Mutating a minibinder against a bacterial flavodoxin-like domain-containing protein

Target sequence: MKKALVIYNSKTGKTKSFAENISNFLNENNIDAKAVSIIESKNDDVLNADYIFLGCWTSGLFLILQHPEKVWIEFANTLPDLKNKKVGLFTTYKLATGSMFRNMKKHLNGKIDDVLIEIKSRNNKLDTRNSEKILEFIK

Starting binder sequence: SPAEEYKKLVREESEKLKAYIEERKAKGEKLSEKLWDGFIEVLEEVTEDIRPYDEELYYKFRDILRKVKSLDKSKVTYDNILDALDKALSAL

Modelled complex:
């Protein structure tokens, strides 16, 4: 059974709930998945995972230069090499994600080859569109 | 309704962005290419997100987007962003 680690940074619980719903969906589809915060994440678990989902709430309510918060950036800098893993990104947001995924990828530069999936939610729910993207991603 | 709540959110965030842009203009700061590209990117995303809520508003926002994307990027100013925001707020 393939393993997935869904690592989130959450301000109000919305991103945590989205991460848990991603993890639950993966488990329903025969992937051994768990959701953990950036604080709970252990490098051994990251290294043992086949799939890595990295997520953070979108900062910048009305600002057009959306970015992850500093603690997520610091976490990203501590990650081991992920080049042999399938990596996805996720975020929660209010109006728009704008530059959020681009800035997340900037801070993962040198550690990943490709981000194969980017999913976003205005609430904690995993909608049909995102579910279909995940199914394609885990093929 | 979900549509009215979404449009209220767009209005509120547009007003905040307008105030932010007015502040930067008042300080005499030059509009950066990064800020312009970020504005276009957000406007594109919001335009696409409007459609399931209000198709008439979608076309109005699409027209605003097309006009700003047609501008000479080397000549754009804060006033171009403010004009687009005023048109968007008027449509809402």
């Amino acid at each position: 059974m393939k393993k997935a680690l869904v690592i989130y940074n959450s301000k109000t619980g919305k991103t945590k709930s989205f991460a848990e719903n991603i993890s639950n969906f993966l488990n329903e589809n025969n992937i051994d998945a768990k959701a953990v915060s950036i604080i709970e994440s252990k490098n051994d678990d990251v290294l043992n995972a086949d799939y890595i989902f990295l997520g953070c709430w979108t900062s910048g309510l009305f600002l057009i230069l959306q970015h992850p918060e500093k603690v997520w950036i610091e976490f990203a800098n501590t990650l081991p090499d992920l080049k042999n893993k399938k990596v996805g990104l996720f975020t929660t947001y209010k109006l728009a994600t704008g530059s959020m995924f681009r800035n997340m990828k900037k801070h993962l530069n040198g550690k990943i080859d490709d981000v194969l999936i980017e999913i976003k939610s205005r609430n904690n729910k995993l909608d049909t569109r995102n579910s279909e993207k995940i199914l394609e991603f885990i093929k | 309704s979900p549509a009215e709540e979404y449009k209220k959110l767009v209005r509120e965030e547009s007003e905040k962005l307008k105030a932010y842009i007015e502040e930067r203009k008042a300080k005499g700061e030059k509009l950066s290419e990064k800020l312009w590209d970020g504005f276009i990117e957000v406007l594109e995303e919001v335009t696409e997100d409007i459609r399931p809520y209000d198709e008439e508003l979608y076309y109005k926002f699409r027209d605003i987007l097309r006009k700003v994307k047609s501008l000479d990027k080397s000549k754009v100013t804060y006033d171009n962003i403010l004009d687009a925001l005023d048109k968007a707020l008027s449509a809402l």

Nothing here is measured: the structures and the effects on binding are all computed predictions.

1. The binder changes L to E at position 35 and E to Y at position 41, both in helix 2. L35 rests against target I64, while E41 touches target G98 and forms a salt bridge with R102. Does this variant retain, exceed or fall short of the starting design's binding? Prediction: It exceeds it and becomes the running best. E35 touches target I64 and L65, Y41 lies against G98, S99 and R102, and binder K34 comes near the like-charged target K106. The aromatic ring may cover this patch well, but the trial cannot separate the two mutations.

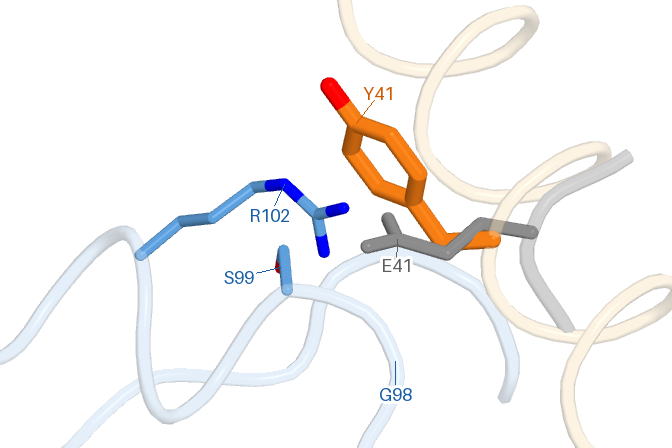
E to Y at position 41, with the old side chain gray, the new one orange and target G98, S99 and R102 blue. These views use one predicted model apiece and draw its polar contacts as dashes; a bond that most other predictions lack is treated as absent in the text.

2. Binder I21, in helix 1, has no lasting contact with the target. How does I to L at position 21 fare against the running best? Prediction: About equally, and the mutation is not kept. Leucine also stays clear of the target, which probably explains the similar result.

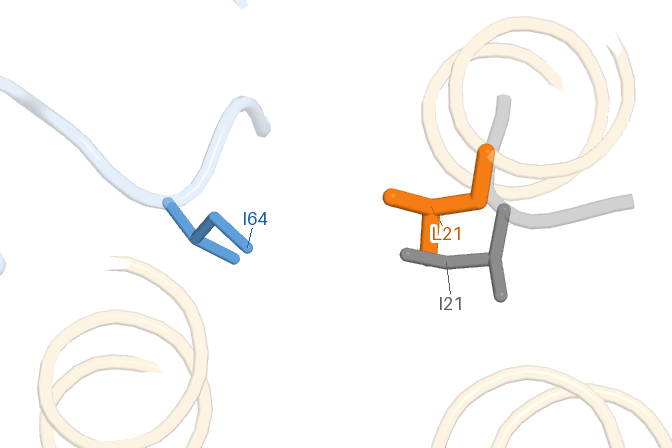
I to L at position 21, with target I64.

3. Binder E13, in helix 1, touches target L63 and L95 and forms a salt bridge with K94. Would E to W at position 13 be a step backward? Prediction: No, a step forward, and W13 joins the running best. It touches both leucines and hydrogen-bonds to the backbone of target L63. The salt bridge goes, as do contacts of binder L9 with target L95 and binder E35 with target L65, and binder K16 no longer sits near the like-charged target K94. Tryptophan likely suits these greasy loop residues by pairing a broad ring with a hydrogen-bond donor.

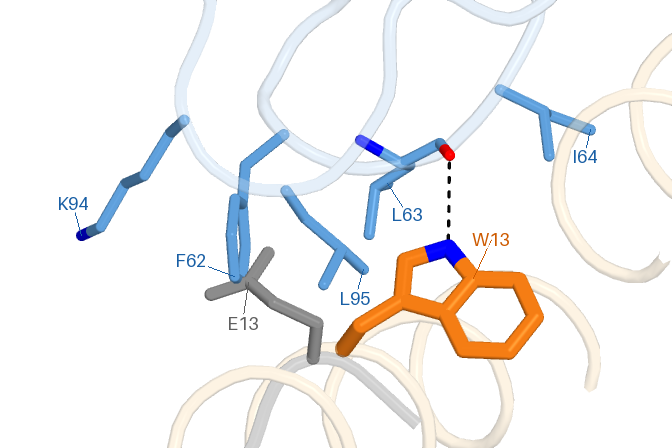
E to W at position 13, with target L63, K94 and L95.

4. Binder E45, in helix 2, lies against target A96 and T97, hydrogen-bonds to T97 and to the backbone of T97 and G98, and forms a salt bridge with K120. Is E to I at position 45 expected to increase affinity? Prediction: No; a large decrease is expected, and E45 stays. The variant cannot be placed reliably on the target, probably because isoleucine can make none of those polar bonds.

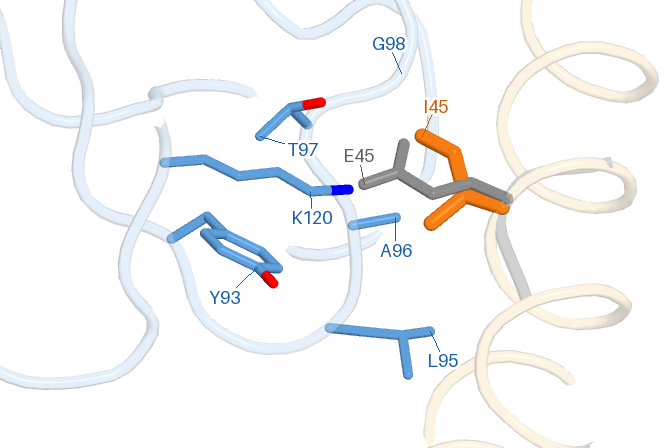
E to I at position 45, overlaid on the earlier pose, with target T97, G98 and K120.

5. Binder helix 1 takes Y to F at position 6 and Y to E at position 20. Y6 rests on target L95 and R122, and Y20 grazes L63. Does the variant match, exceed or fall short of the running best? Prediction: It exceeds it, and both mutations carry forward. F6 keeps the same partners, suggesting the hydroxyl is dispensable, while E20 makes no stable contact. The contacts do not explain the gain or show which mutation supplies it.

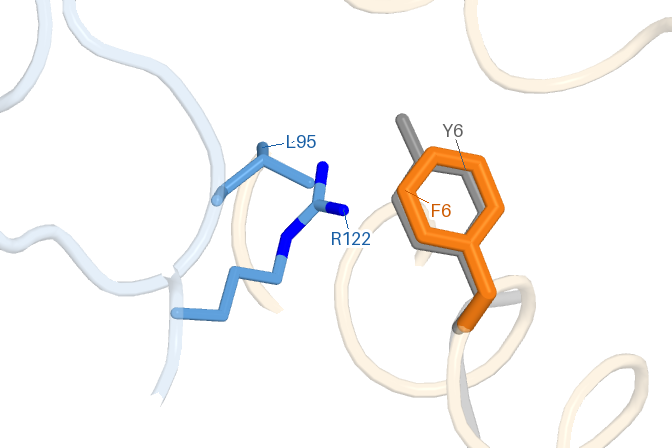
Y to F at position 6, with target L95 and R122.

6. Binder L17, in helix 1, sits against target L63 and I64, and binder Y41 covers target G98, S99 and R102. How does L to G at position 17 fare together with Y to E at position 41? Prediction: Far worse, and neither is kept. G17 only brushes target F62 and L63, while E41 touches G98 and pairs with R102. Binder E20, I21 and F39 gain contacts with target L63, but binder W13 loses its hydrogen bond and binder V42 leaves target A96. Lost packing at either site could be responsible.

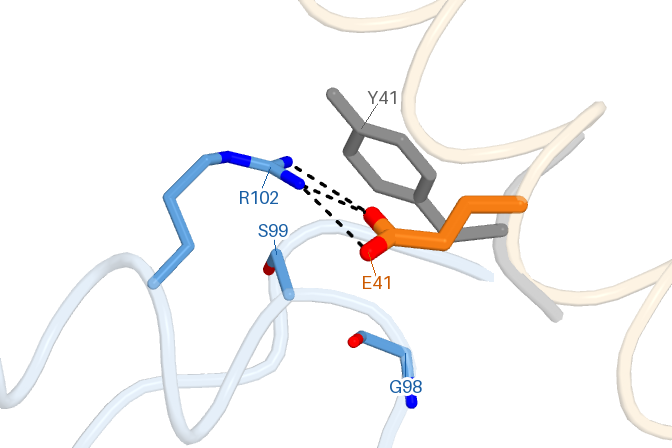
Y to E at position 41, with target G98, S99 and R102.

7. Would L to I at position 17, where the binder's leucine meets target L63 and I64, be a step backward? Prediction: Yes, binding worsens greatly, so L17 stays. Isoleucine touches the same residues, so the contacts offer no explanation. Its branch near the backbone may fit the helix or the interface less well.

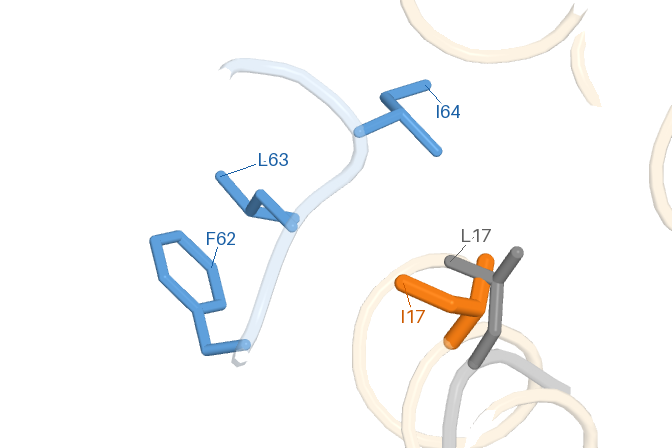
L to I at position 17, with target F62, L63 and I64.

8. Binder K16, in helix 1, leans on target L63. Is K to L at position 16 expected to raise affinity? Prediction: No; a decrease is expected, and K16 remains. Leucine hardly reaches L63, so lysine's long, flexible chain may matter more here than added hydrophobicity.

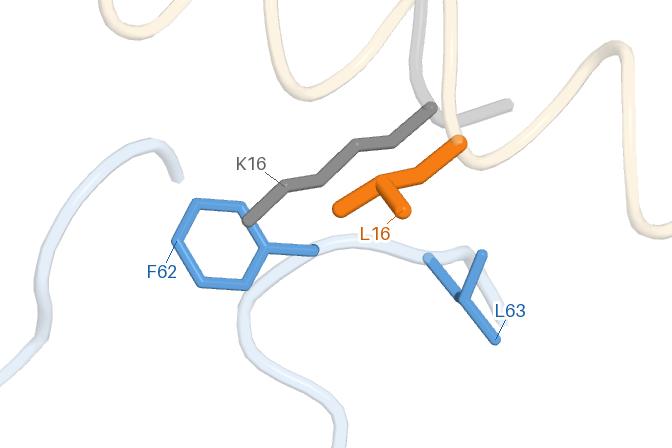
K to L at position 16, with target F62 and L63.

9. Binder E20 has no regular partner on the target. Does E to R at position 20 retain, exceed or fall short of the running best's binding? Prediction: It roughly retains it, and is not adopted. R20 hydrogen-bonds to the backbone of target L61, while binder E45 loses its packing against target T97. The two effects may cancel.

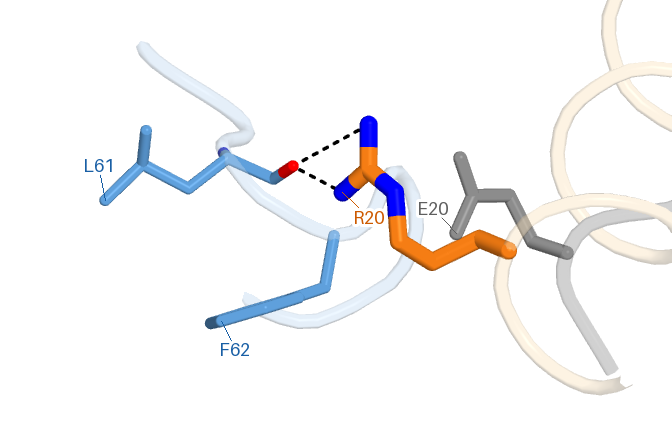
E to R at position 20, with target L61 and F62.

10. Neither binder E23, in helix 1, nor binder L85, in helix 4, steadily touches the target. How does E to G at position 23 fare together with L to Y at position 85? Prediction: Much worse, and both are dropped. Neither new residue engages the target, and binder L9 gains contact with target L95, so the contacts do not explain the loss. Glycine may loosen its helix, or the bulkier tyrosine may disturb the fold.

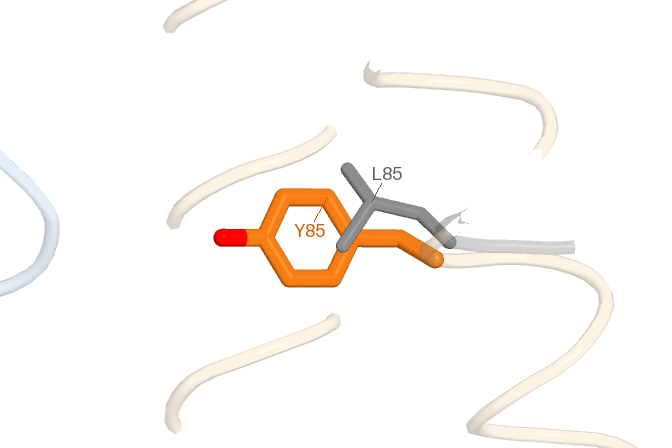
L to Y at position 85, with no target residue near enough to draw.

11. The binder changes L to G at position 17 and E to R at position 48. L17 touches target L63 and I64, whereas E48, in helix 2, has no lasting contact. Would this be a step backward? Prediction: Yes, a large one, and neither is kept. Neither new residue holds a target contact. Binder F39 meets target L63, but binder V42 and E45 lose packing against target A96 and T97, respectively. Losing leucine is the likelier cause, given trial 7.

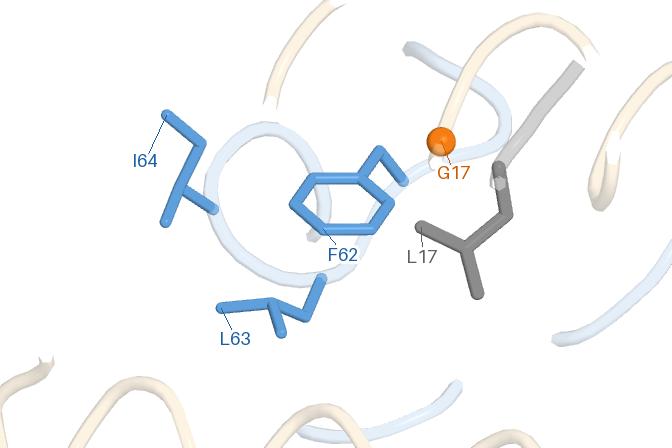
L to G at position 17, with target F62, L63 and I64.

12. Binder R24, in helix 1, lies off the interface, while binder Y41 rests on target G98, S99 and R102. Is R to M at position 24 with Y to E at position 41 expected to increase affinity? Prediction: No; a decrease is expected, and both are discarded. M24 remains off the interface. E41 touches target G98 and S99 and pairs with R102, but binder V42 loses target A96. The salt bridge seems a poor substitute for the ring, though M24 may contribute.

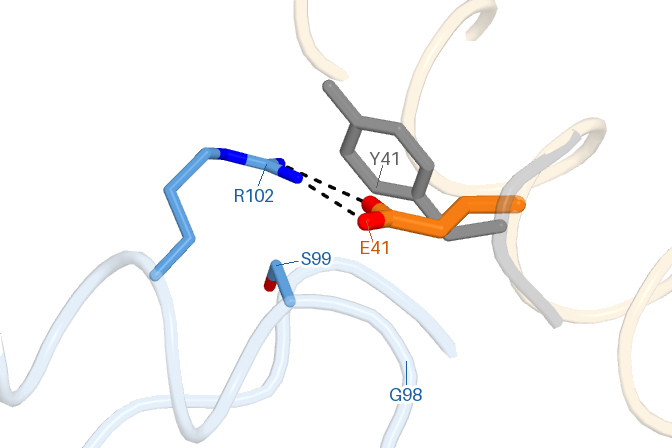
Y to E at position 41, with target G98, S99 and R102.

13. Does Y to M at position 41, replacing the ring against target G98, S99 and R102, match, exceed or fall short of the running best? Prediction: It falls short, and Y41 stays. Methionine reaches the same residues, so the difference may lie in shape, with a flat ring fitting better than a flexible chain.

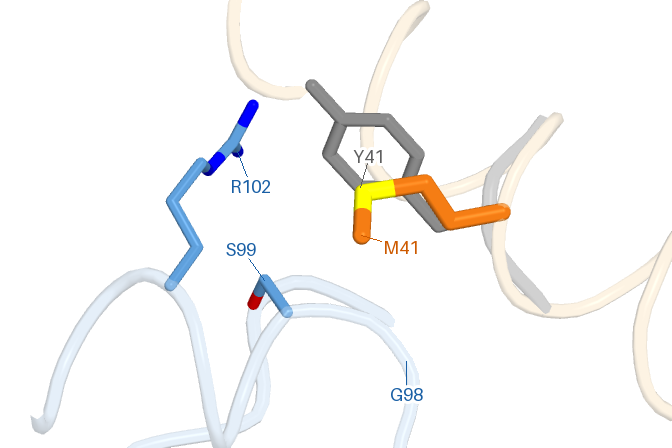
Y to M at position 41, with target G98, S99 and R102.

14. Binder F6 sits against target L95 and R122. How does F to I at position 6 fare? Prediction: Worse, and F6 remains. Isoleucine loses both contacts, although binder W13 and E35 pick up target I64 and L65, respectively. An aromatic ring probably provides reach that isoleucine lacks.

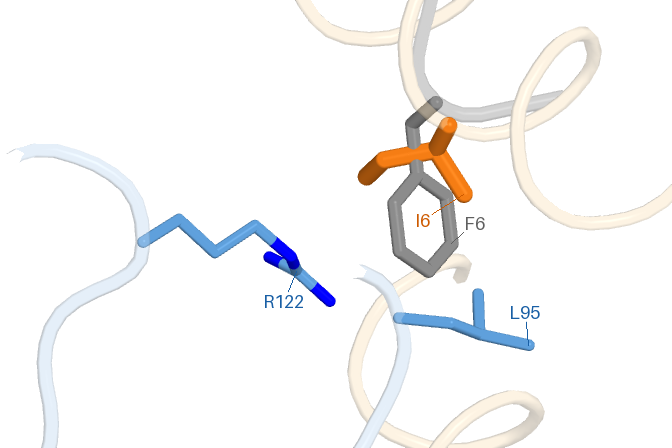
F to I at position 6, with target L95 and R122.

15. Would E to L at position 45, where the binder's glutamate engages target A96, T97, G98 and K120, be a step backward? Prediction: Yes, binding worsens sharply, and E45 is kept. As with isoleucine, no dependable bound arrangement emerges. Leucine suits helices well, so the missing carboxylate is the likely cause.

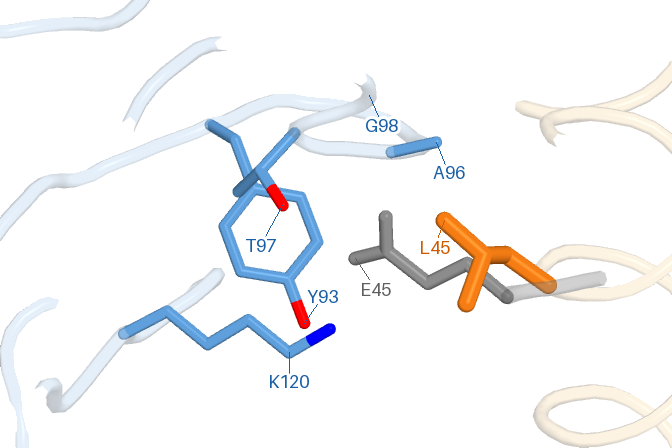
E to L at position 45, with target A96, T97, G98 and K120.

16. The binder changes I to L at position 21, which has no stable target contact, and Y to E at position 41, which covers target G98, S99 and R102. Is affinity expected to rise? Prediction: No; a decrease is expected, and the running best stands. L21 gains no contact, E41 touches target G98 and S99 and pairs with R102, and binder V42 again loses target A96. Since L21 alone changes little, the loss probably comes from position 41.

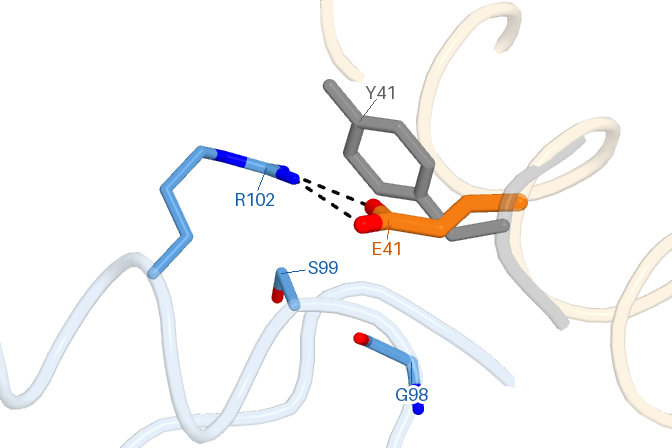
Y to E at position 41, with target G98, S99 and R102.

17. Binder L9, in helix 1, lightly brushes target K94 and L95. Does L to V at position 9 retain, exceed or fall short of the running best's binding? Prediction: It falls far short, and L9 stays. Valine rests against target L95, so the contacts leave the drop unexplained. A shorter side chain less suited to helices may support the fold less well.

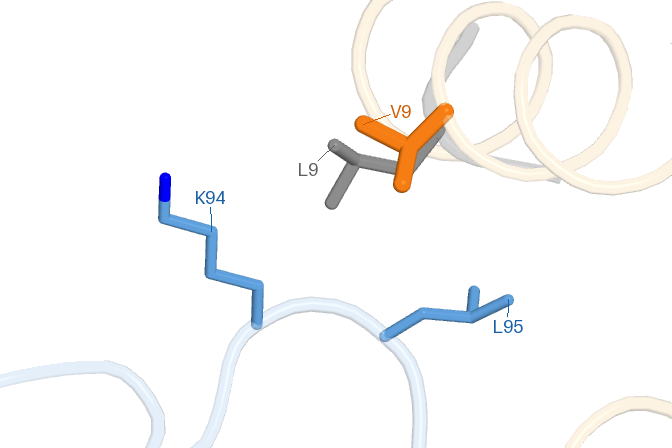
L to V at position 9, with target K94 and L95.

The overall best design comes from trial 5. It carries F6, W13, E20, E35 and Y41, has a confidently modelled interface and is predicted to bind far better than the start.

Final sequence: SPAEEFKKLVREWSEKLKAEIEERKAKGEKLSEKEWDGFIYVLEEVTEDIRPYDEELYYKFRDILRKVKSLDKSKVTYDNILDALDKALSAL

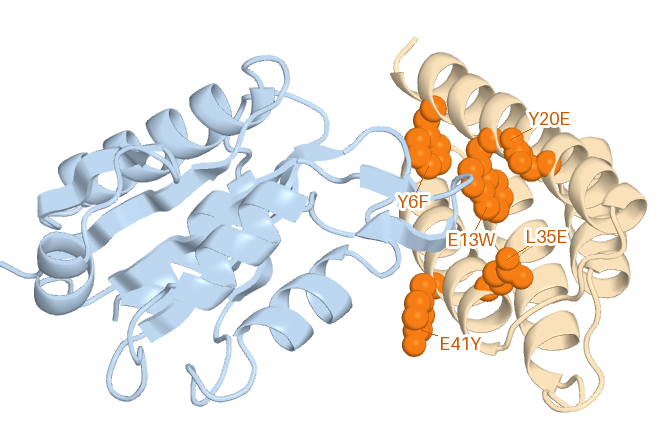
The final complex, with the target pale blue, the binder pale orange and side chains that differ from the start as orange spheres.

What does this target want from a binder? On helix 2, the predictions favor glutamate at position 45 to bond with target T97, G98 and K120, and tyrosine at 41 over target G98, S99 and R102. On helix 1, they favor an aromatic ring at 6 against target L95 and R122, tryptophan at 13 against target L63 and L95, lysine at 16 beside target L63, and leucine at 17 against target L63 and I64. Binder E35, V42, V46 and D49 complete the modelled interface, though none is tested alone.

The predictions disfavor hydrophobic replacements at binder position 45, glutamate or methionine at 41, isoleucine at 6, leucine at 16 and glycine at 17. Even conservative swaps, such as isoleucine at 17 or valine at 9, carry large predicted costs, as does the paired mutation of positions 23 and 85 outside the interface.